# Mutating a minibinder against a Streptomycetaceae GPI-anchored serine-threonine rich family protein

Target sequence: MVIDQDAAQHTTRGVGMTTGAEVAITPRTDRFDAEDERWLSQIADLVTTLREEVGVVSQGRIPEPGTKGASSQLILALSSAGVLTAAVNCFRAWLKRDKARTLTVTWSDDSGTEQTVTVTGDSIDQASFQALAEGIGNRLGG

Starting binder and first template: SFLFDEEEEEEARRLVLELVEEGKIKSEEDVYEFFLKYLRERYGDIEDEEMLEFQASVYRSYFRGLVKRELERLRRRQ

Structure prediction before any mutation:
Amino acid sequence: MVIDQDAAQHTTRGVGMTTGAEVAITPRTDRFDAEDERWLSQIADLVTTLREEVGVVSQGRIPEPGTKGASSQLILALSSAGVLTAAVNCFRAWLKRDKARTLTVTWSDDSGTEQTVTVTGDSIDQASFQALAEGIGNRLGG
Amino acid sequence: SFLFDEEEEEEARRLVLELVEEGKIKSEEDVYEFFLKYLRERYGDIEDEEMLEFQASVYRSYFRGLVKRELERLRRRQ
Repeated sequence: MVIDQDAAQHTTRGVGMTTGAEVAITPRTDRFDAEDERWLSQIADLVTTLREEVGVVSQGRIPEPGTKGASSQLILALSSAGVLTAAVNCFRAWLKRDKARTLTVTWSDDSGTEQTVTVTGDSIDQASFQALAEGIGNRLGG
Repeated sequence: SFLFDEEEEEEARRLVLELVEEGKIKSEEDVYEFFLKYLRERYGDIEDEEMLEFQASVYRSYFRGLVKRELERLRRRQ
């Protein structure tokens, strides 16, 4: 039963504690092709910061509509209100470093419907991530 | 800067239930105002106001269901 304390945190792996809310994050820019090494380096900086401040980040590639290239997609598990806030802080800081940077954040709401918010570095304001706060916050709290 | 961890969220949950019981929280908007005041007092000198407001809005949505359920529970009590 003592092992159950550690096992409970790990046995909820992929179920309770680790099935909070996953978000998909797609960084974009109009300054570089999706495969440009300079752009990939900027994305790597975001991934590094998220891993340091938030947690596990999975990285993949998705087809980019209207182009032959693929964009990076980051998958982030948001397990708590504090983790959600830390993630948004990282998003805002990264966007503010370059006005040409854009993030699209996608998640499933309670009904399974895909929700999306898109924020660009030249237009960040207090309300920029409110839909994410509402959608993910509500899911985390139940 | 990570303002709240899981342990602090559990404490926040208990506090919200207490405040609803005491009549100090009567809606999710009261949650927002309570946490914004708390965050300003504790972190106002080291965090951007924008992030404090964002975090309060996260807690508003986080506790929306809890507040509704607790208010209903209290109405059914005598």

All structures and outcomes here came from computational prediction, and none was measured at the bench.

## 1. E47L and M51F

Binder loop residue E47 made no lasting target contact, while M51 on helix 3 rested against target N89. The mutant scored below the template. F51 touched target T85 and N89, L47 stayed clear, and the binder shifted, possibly to accommodate the rigid ring.

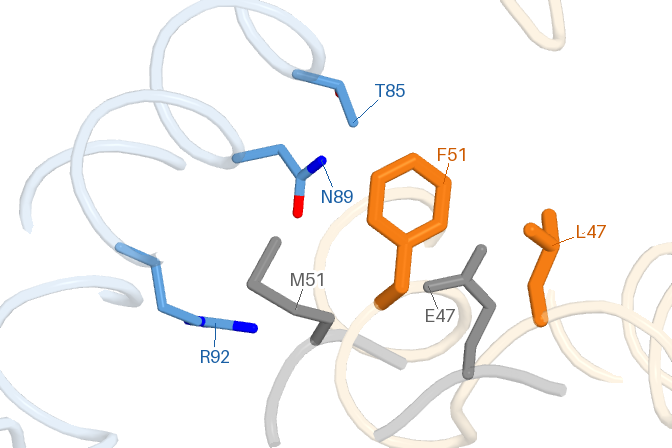
M51F and E47L, with old side chains in gray, new ones in orange, and target T85, N89 and R92 in blue. The close-ups each come from a single predicted structure, whose polar contacts are dashed; a bond that most other predictions lack is treated as absent in the text.

## 2. E9H and Y59W

E9 on binder helix 1 touched target S80 and hydrogen-bonded to the backbone of A81 and G82; Y59 on helix 3 leaned on target A81. The pair was predicted to be deleterious. Both new rings only grazed A81, so the lost backbone bonds and looser packing were plausible causes.

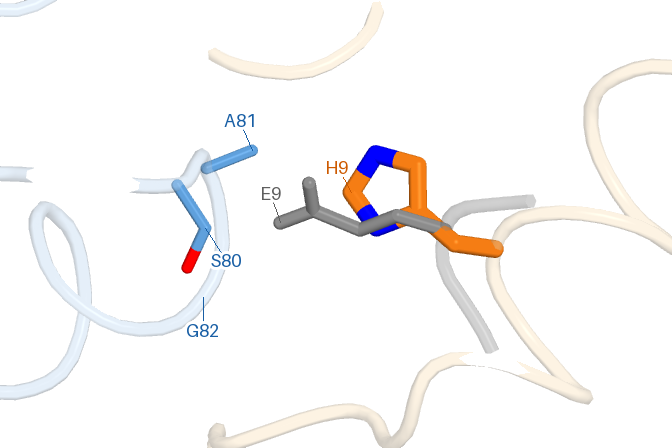
E9H beside target S80, A81 and G82.

## 3. Y38L and E47L

Neither Y38 on binder helix 2 nor loop residue E47 had a steady target partner. This mutant ranked higher and became the template. The leucines also stayed off the interface, but binder D48 gained a salt bridge to target R92, M51 reached R92, and F54 reached target L84. Binder E50 left target Q126, and R60 lost its bridge to target E134. Any benefit was probably indirect, perhaps through the seating of helix 3.

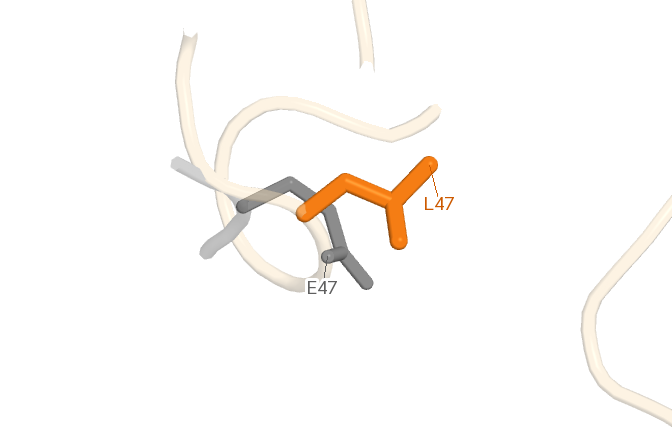
E47L, with no target residue near enough to draw.

## 4. E53Q, Q55Y and R60W

On binder helix 3, E53 brushed target Q126, while Q55 and R60 hydrogen-bonded to target T85 and Q130, respectively. A large predicted loss followed. Q53 still brushed Q126, but Y55 lay against T85 without bonding, and W60 met target E134. The binder moved and its S61 lost hydrogen bonds to the target backbone, suggesting that the bulky rings unsettled the helix.

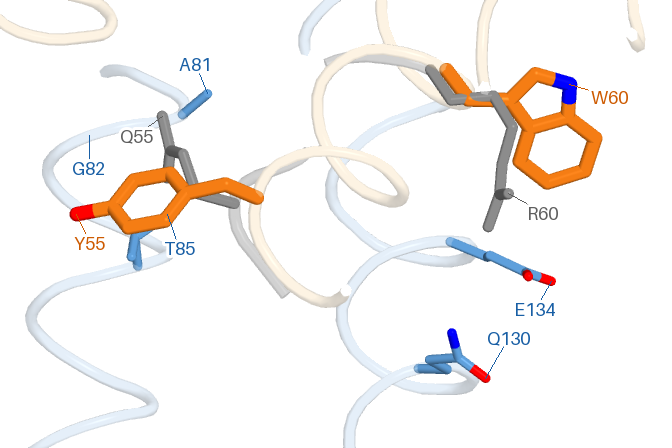
Q55Y and R60W with target T85, Q130 and E134.

## 5. E9L, F54I and R64H

Binder E9 bonded to the target A81 backbone. On helix 3, F54 sat among target L84, T85, V88, F129, L132 and A133, and R64 formed a salt bridge with target E134. The mutant ranked far lower. L9 lost contact, I54 reached only target V88, Q126 and F129, and H64 skimmed target N138. An underfilled hydrophobic patch and missing polar anchors could both have contributed.

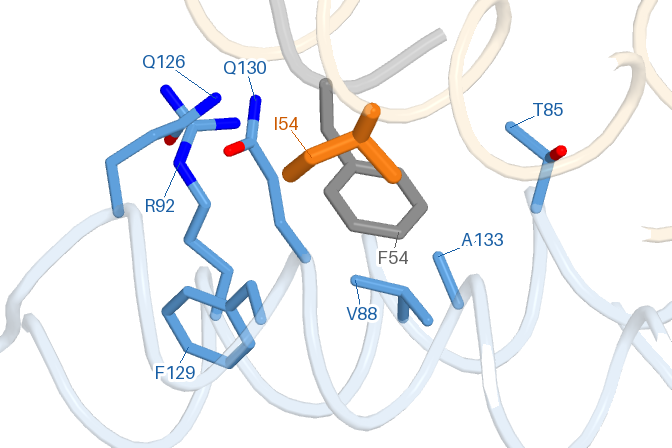
F54I among target T85, V88, Q126, F129 and A133.

## 6. L3G, E18R and S61F

Binder loop residue L3 grazed target G82, and E18 on helix 1 had no target partner. S61 on helix 3 hydrogen-bonded to the backbone of target A133 and N138. The set was predicted to be neutral and was not kept. G3 and R18 added no contacts, while F61 lay across target A133, E134 and G137, where packing may have offset the lost bonds.

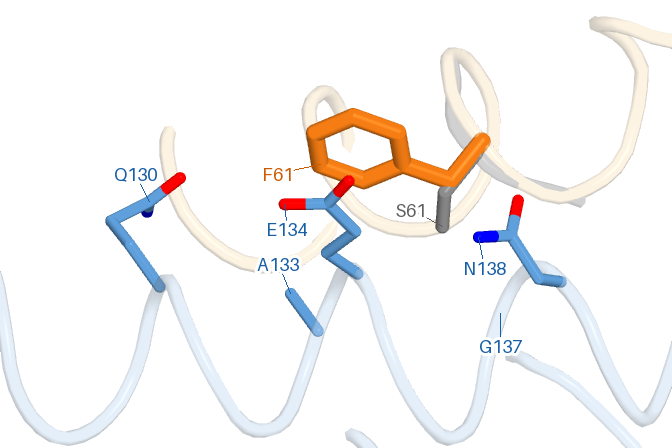
S61F against target A133, E134, G137 and N138.

## 7. M51Y, Q55S and R64H

Binder M51 spanned target V88, N89 and R92, Q55 bonded to target T85, and R64 paired with target E134. The result was expected to be a much weaker binder. Y51 touched T85 and N89, the short S55 hardly reached T85, and H64 only grazed target N138. Binder D48 also parted from R92, so salt bridge losses at both ends of the site may have mattered.

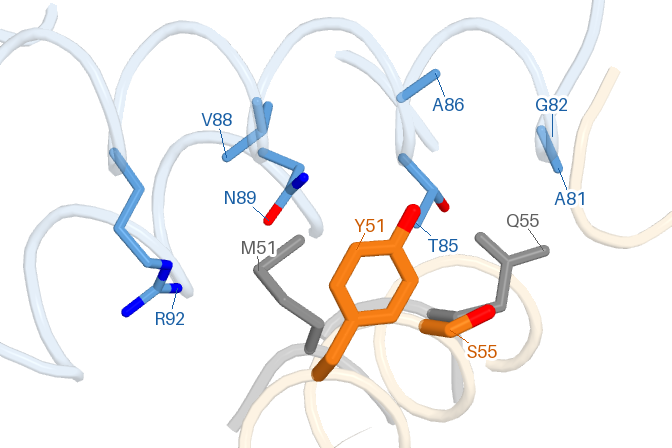
M51Y and Q55S near target T85, V88, N89 and R92.

## 8. L3G, L39S and M51F

Binder L3 skimmed target G82, L39 on helix 2 lay outside the interface, and M51 touched target V88, N89 and R92. This mutant scored far below the template. G3 still skimmed G82, F51 traded V88 for target T85, and binder D48 lost its salt bridge. Serine at 39 may also have loosened the binder's own hydrophobic packing.

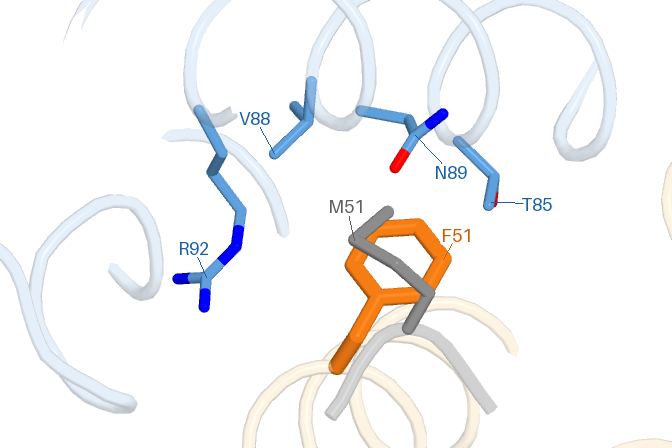
M51F with target T85, V88, N89 and R92.

## 9. K26R, F35M and Q55H

Binder K26, in a loop, and F35, on helix 2, had no steady target contacts; Q55 touched and hydrogen-bonded to target T85. The combination was predicted to be beneficial and became the template. H55 kept the bond and also rested on target A81, while R26 and M35 stayed clear. A compact polar ring plausibly suited this spot, though its effect was not isolated.

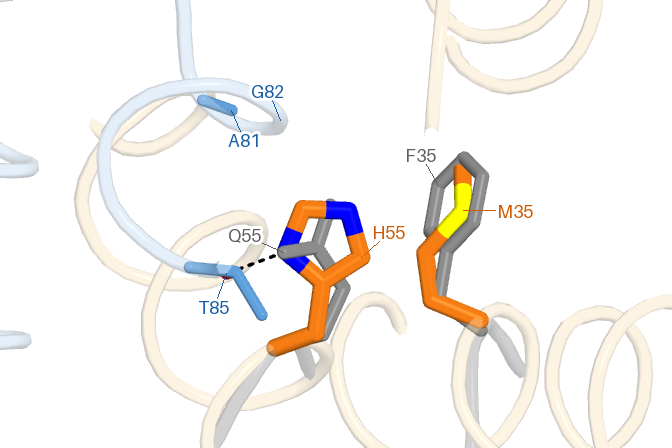
Q55H and F35M, with target A81, G82 and T85.

## 10. L3R, F54H and R60I

In the new template, L3 touched target A86, F54 filled the patch around target L84, V88 and F129, and R60 brushed target Q130. The predicted loss was large, and the binder could not be placed reliably. Putting a polar histidine into the hydrophobic patch was one likely cause.

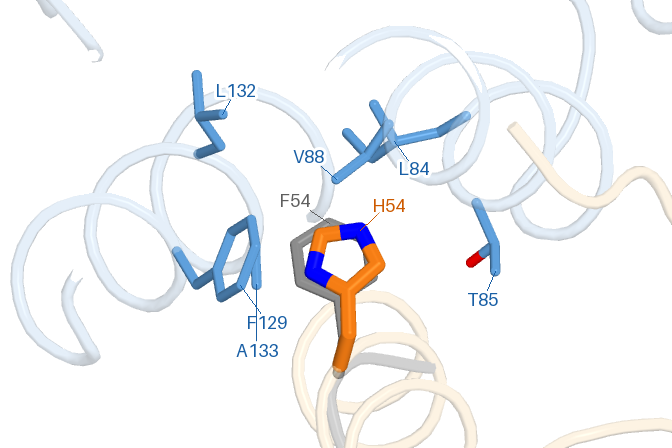
F54H overlaid on the template's pose, among target L84, V88, F129 and A133.

## 11. L3A and M51F

Binder L3 rested on target A86, and M51 on target V88, N89 and R92. The pair ranked far lower. A3 touched target G82 instead, F51 exchanged R92 for target T85, and binder F4 and H55 lost their respective contacts with target G82 and A81. These small packing losses may have added up.

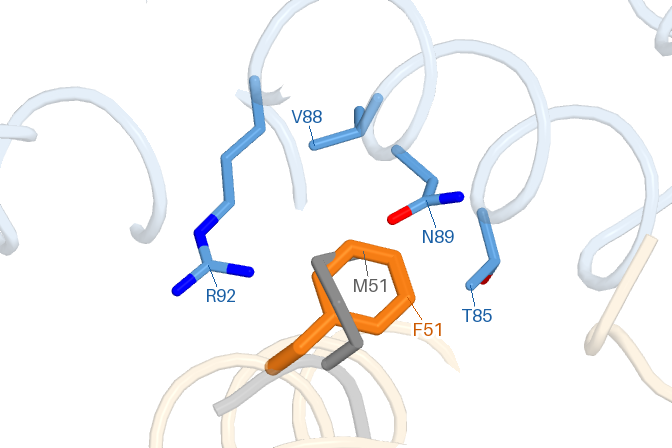
M51F beside target T85, V88, N89 and R92.

## 12. D48Y, Y59W and Y62F

Binder loop residue D48 paired with target R92. On helix 3, Y59 touched target A81, and Y62 touched target A81, L140 and G141. The mutant scored level with the template, which was retained. W59 and F62 preserved those contacts, suggesting that the hydroxyls were dispensable. Y48 lay against R92, perhaps compensating for the lost salt bridge.

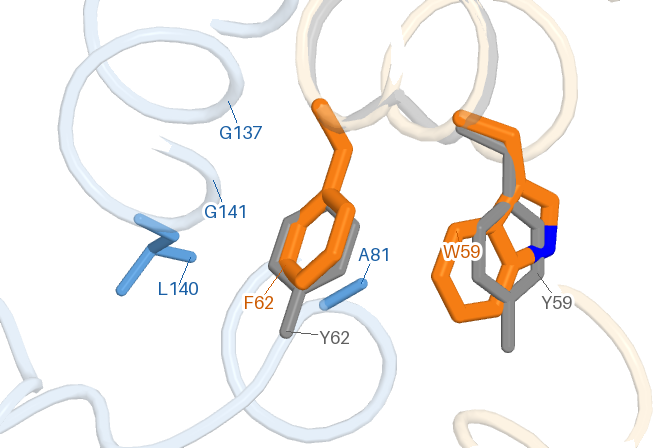
Y62F and Y59W near target A81, L140 and G141.

## 13. K24R and M51F

Binder loop residue K24 lay off the interface, while M51 contacted target V88, N89 and R92. The ranking hardly moved, and the template stayed. R24 made no contact, F51 touched target T85 and N89, and binder D48 lost its bridge to R92. Phenylalanine could thus be tolerated, so the earlier losses with M51F probably depended on the accompanying mutations or background.

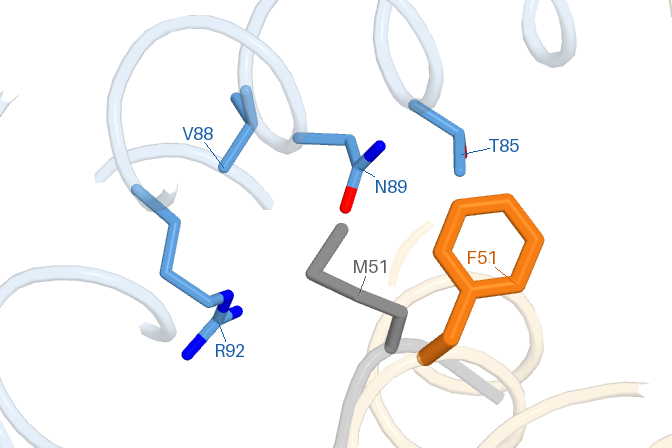
M51F facing target T85, V88, N89 and R92.

## 14. F4T, H55V and R64H

Binder loop residue F4 touched target G82, H55 engaged target A81 and T85, and R64 bridged to target E134. These mutations were predicted to be strongly deleterious. T4 kept its contact, but V55 lost A81 and the bond to T85, H64 lost the bridge, and the binder shifted. Binder R60 picked up E134, apparently without making up for the missing polar interactions.

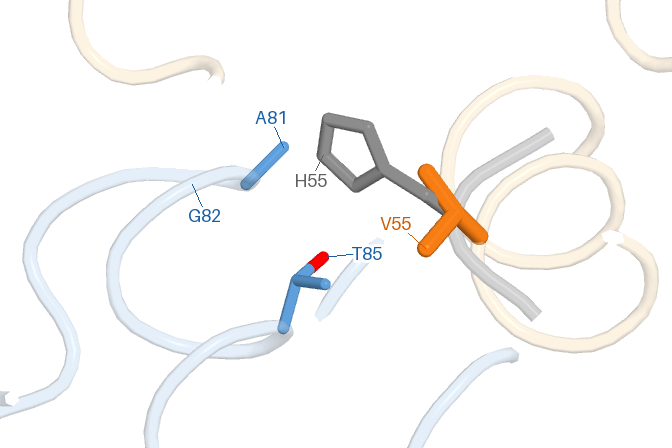
H55V with target A81, G82 and T85.

## 15. H55R, S61V and Y62F

Binder H55 bonded to target T85 and S61 to the target backbone, while H55 and Y62 both touched target A81. The mutant ranked lower. R55 and V61 still packed but lost those hydrogen bonds, and neither R55 nor F62 reached A81. Since Y62F and the removal of the S61 hydroxyl had appeared in neutral mutants, H55R or valine's branched shape seemed likelier causes.

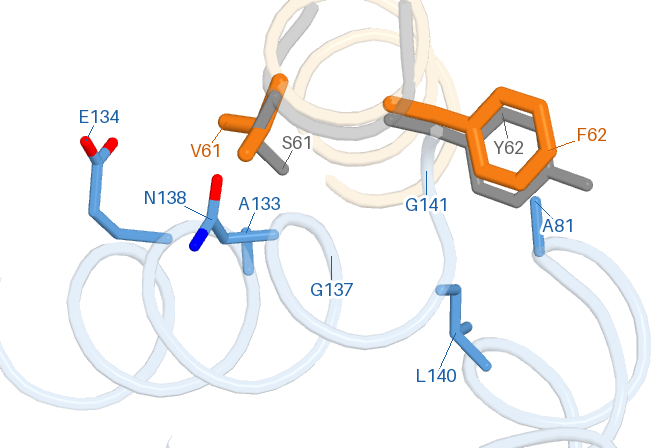
S61V and Y62F along target A81, A133, G137, N138 and L140.

## 16. E9H, D48E and Y62N

Binder E9 bonded to the target A81 backbone, D48 paired with target R92, and Y62 covered target A81, L140 and G141. A weaker binder was predicted. H9 merely grazed A81, and N62 swapped ring packing for a bond to the target G137 backbone. E48 bridged to target R92 and K96, seemingly too little to offset those losses.

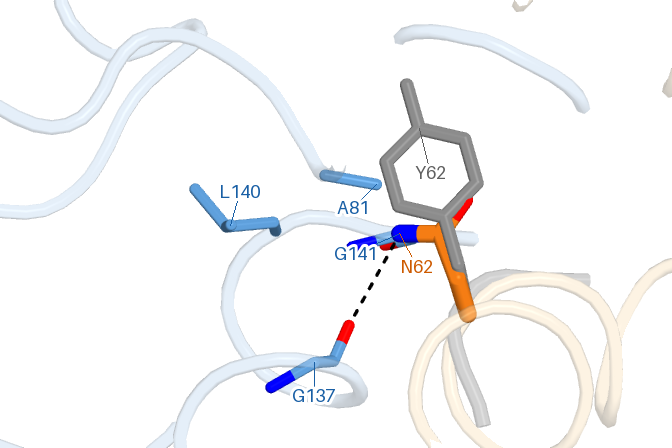
Y62N near target A81, G137, L140 and G141.

## 17. F54Y, Y62P and R64K

Binder F54 occupied the hydrophobic patch, Y62 lay on target A81, L140 and G141, and R64 paired with target E134. The mutant scored far below the template and gave no trustworthy binding arrangement. Proline could have disrupted helix 3, and burying a hydroxyl at 54 may also have been costly.

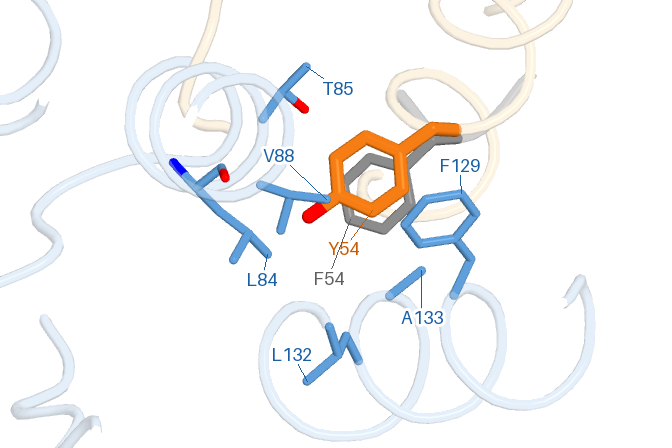
F54Y overlaid on the template's pose, with target L84, V88, F129 and L132.

## 18. E50R and R60I

On binder helix 3, E50 formed a salt bridge with target R92, and R60 lightly touched target Q130. The outcome was a large predicted loss, with the binder's placement left uncertain. Repulsion between R50 and target R92 was a reasonable explanation, although R60I had also been present in mutant 10 and could not be excluded.

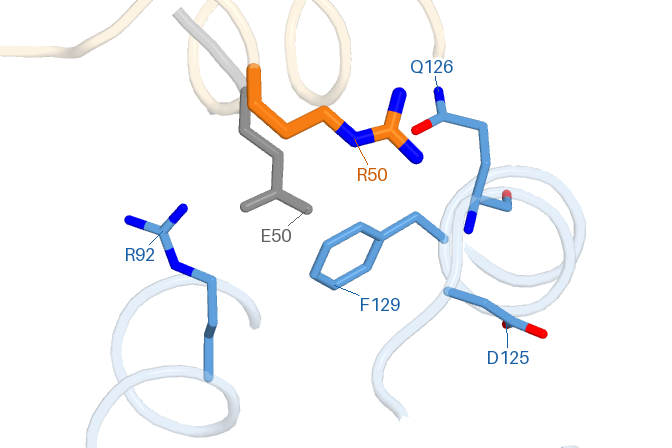
E50R overlaid on the template's pose, near target R92, D125, Q126 and F129.

## 19. F2H, F54T and R60T

Binder loop residue F2 rested on target E53, F54 filled the hydrophobic patch, and R60 grazed target Q130. The set was predicted to be deleterious. H2 made only glancing contacts and T60 none. T54 kept target F129 and hydrogen-bonded to target Q126, but was probably too small and polar to replace the ring.

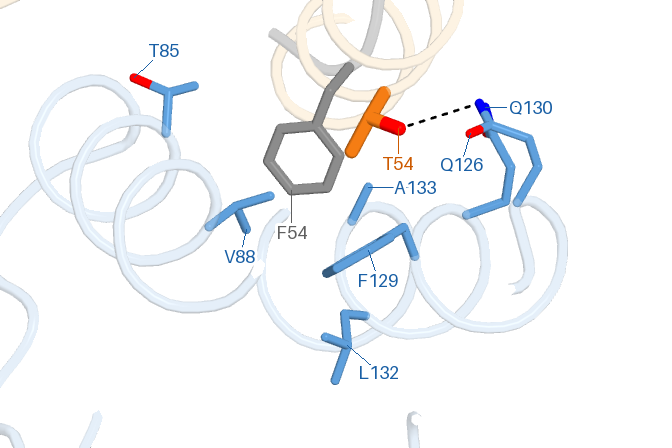
F54T among target V88, Q126, F129 and A133.

## The final design and what the predictions favored

Mutant 9, carrying K26R, F35M, Y38L, E47L and Q55H, was the best design. It ranked far above the start and had a confidently predicted interface.

Final sequence: SFLFDEEEEEEARRLVLELVEEGKIRSEEDVYEFMLKLLRERYGDILDEEMLEFHASVYRSYFRGLVKRELERLRRRQ

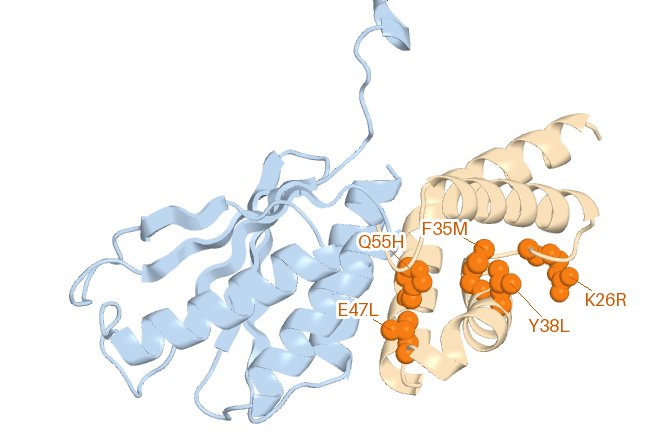
The final complex, with the target in pale blue, the binder in pale orange, and side chains changed from the start as orange spheres.

The predictions favored an interface carried by binder helix 3. At its center, phenylalanine at 54 covered target L84, T85, V88, F129 and A133, with binder V58 alongside. Flexible methionine at 51 reached target V88, N89 and R92, and histidine at 55 combined packing on target A81 with a bond to T85. Aromatic rings suited binder positions 59 and 62, and position 61 accepted serine or phenylalanine.

Around this core, the favored binder had acidic residues facing target R92 (E50 and the more replaceable D48), arginine at 64 facing target E134, and glutamate at 9 bonding to the target A81 backbone. Most retained mutations lay off the interface, so the supporting helices and loops may have mattered too.

The predictions disfavored mutants that replaced binder F54, E9, R60 or R64, reversed the charge at 50, lost the hydrogen bond at 55, or removed the ring at 62. No mutant with an aromatic residue at 51 improved on its template. All of these mutations came in combinations, so their individual effects remained inferences.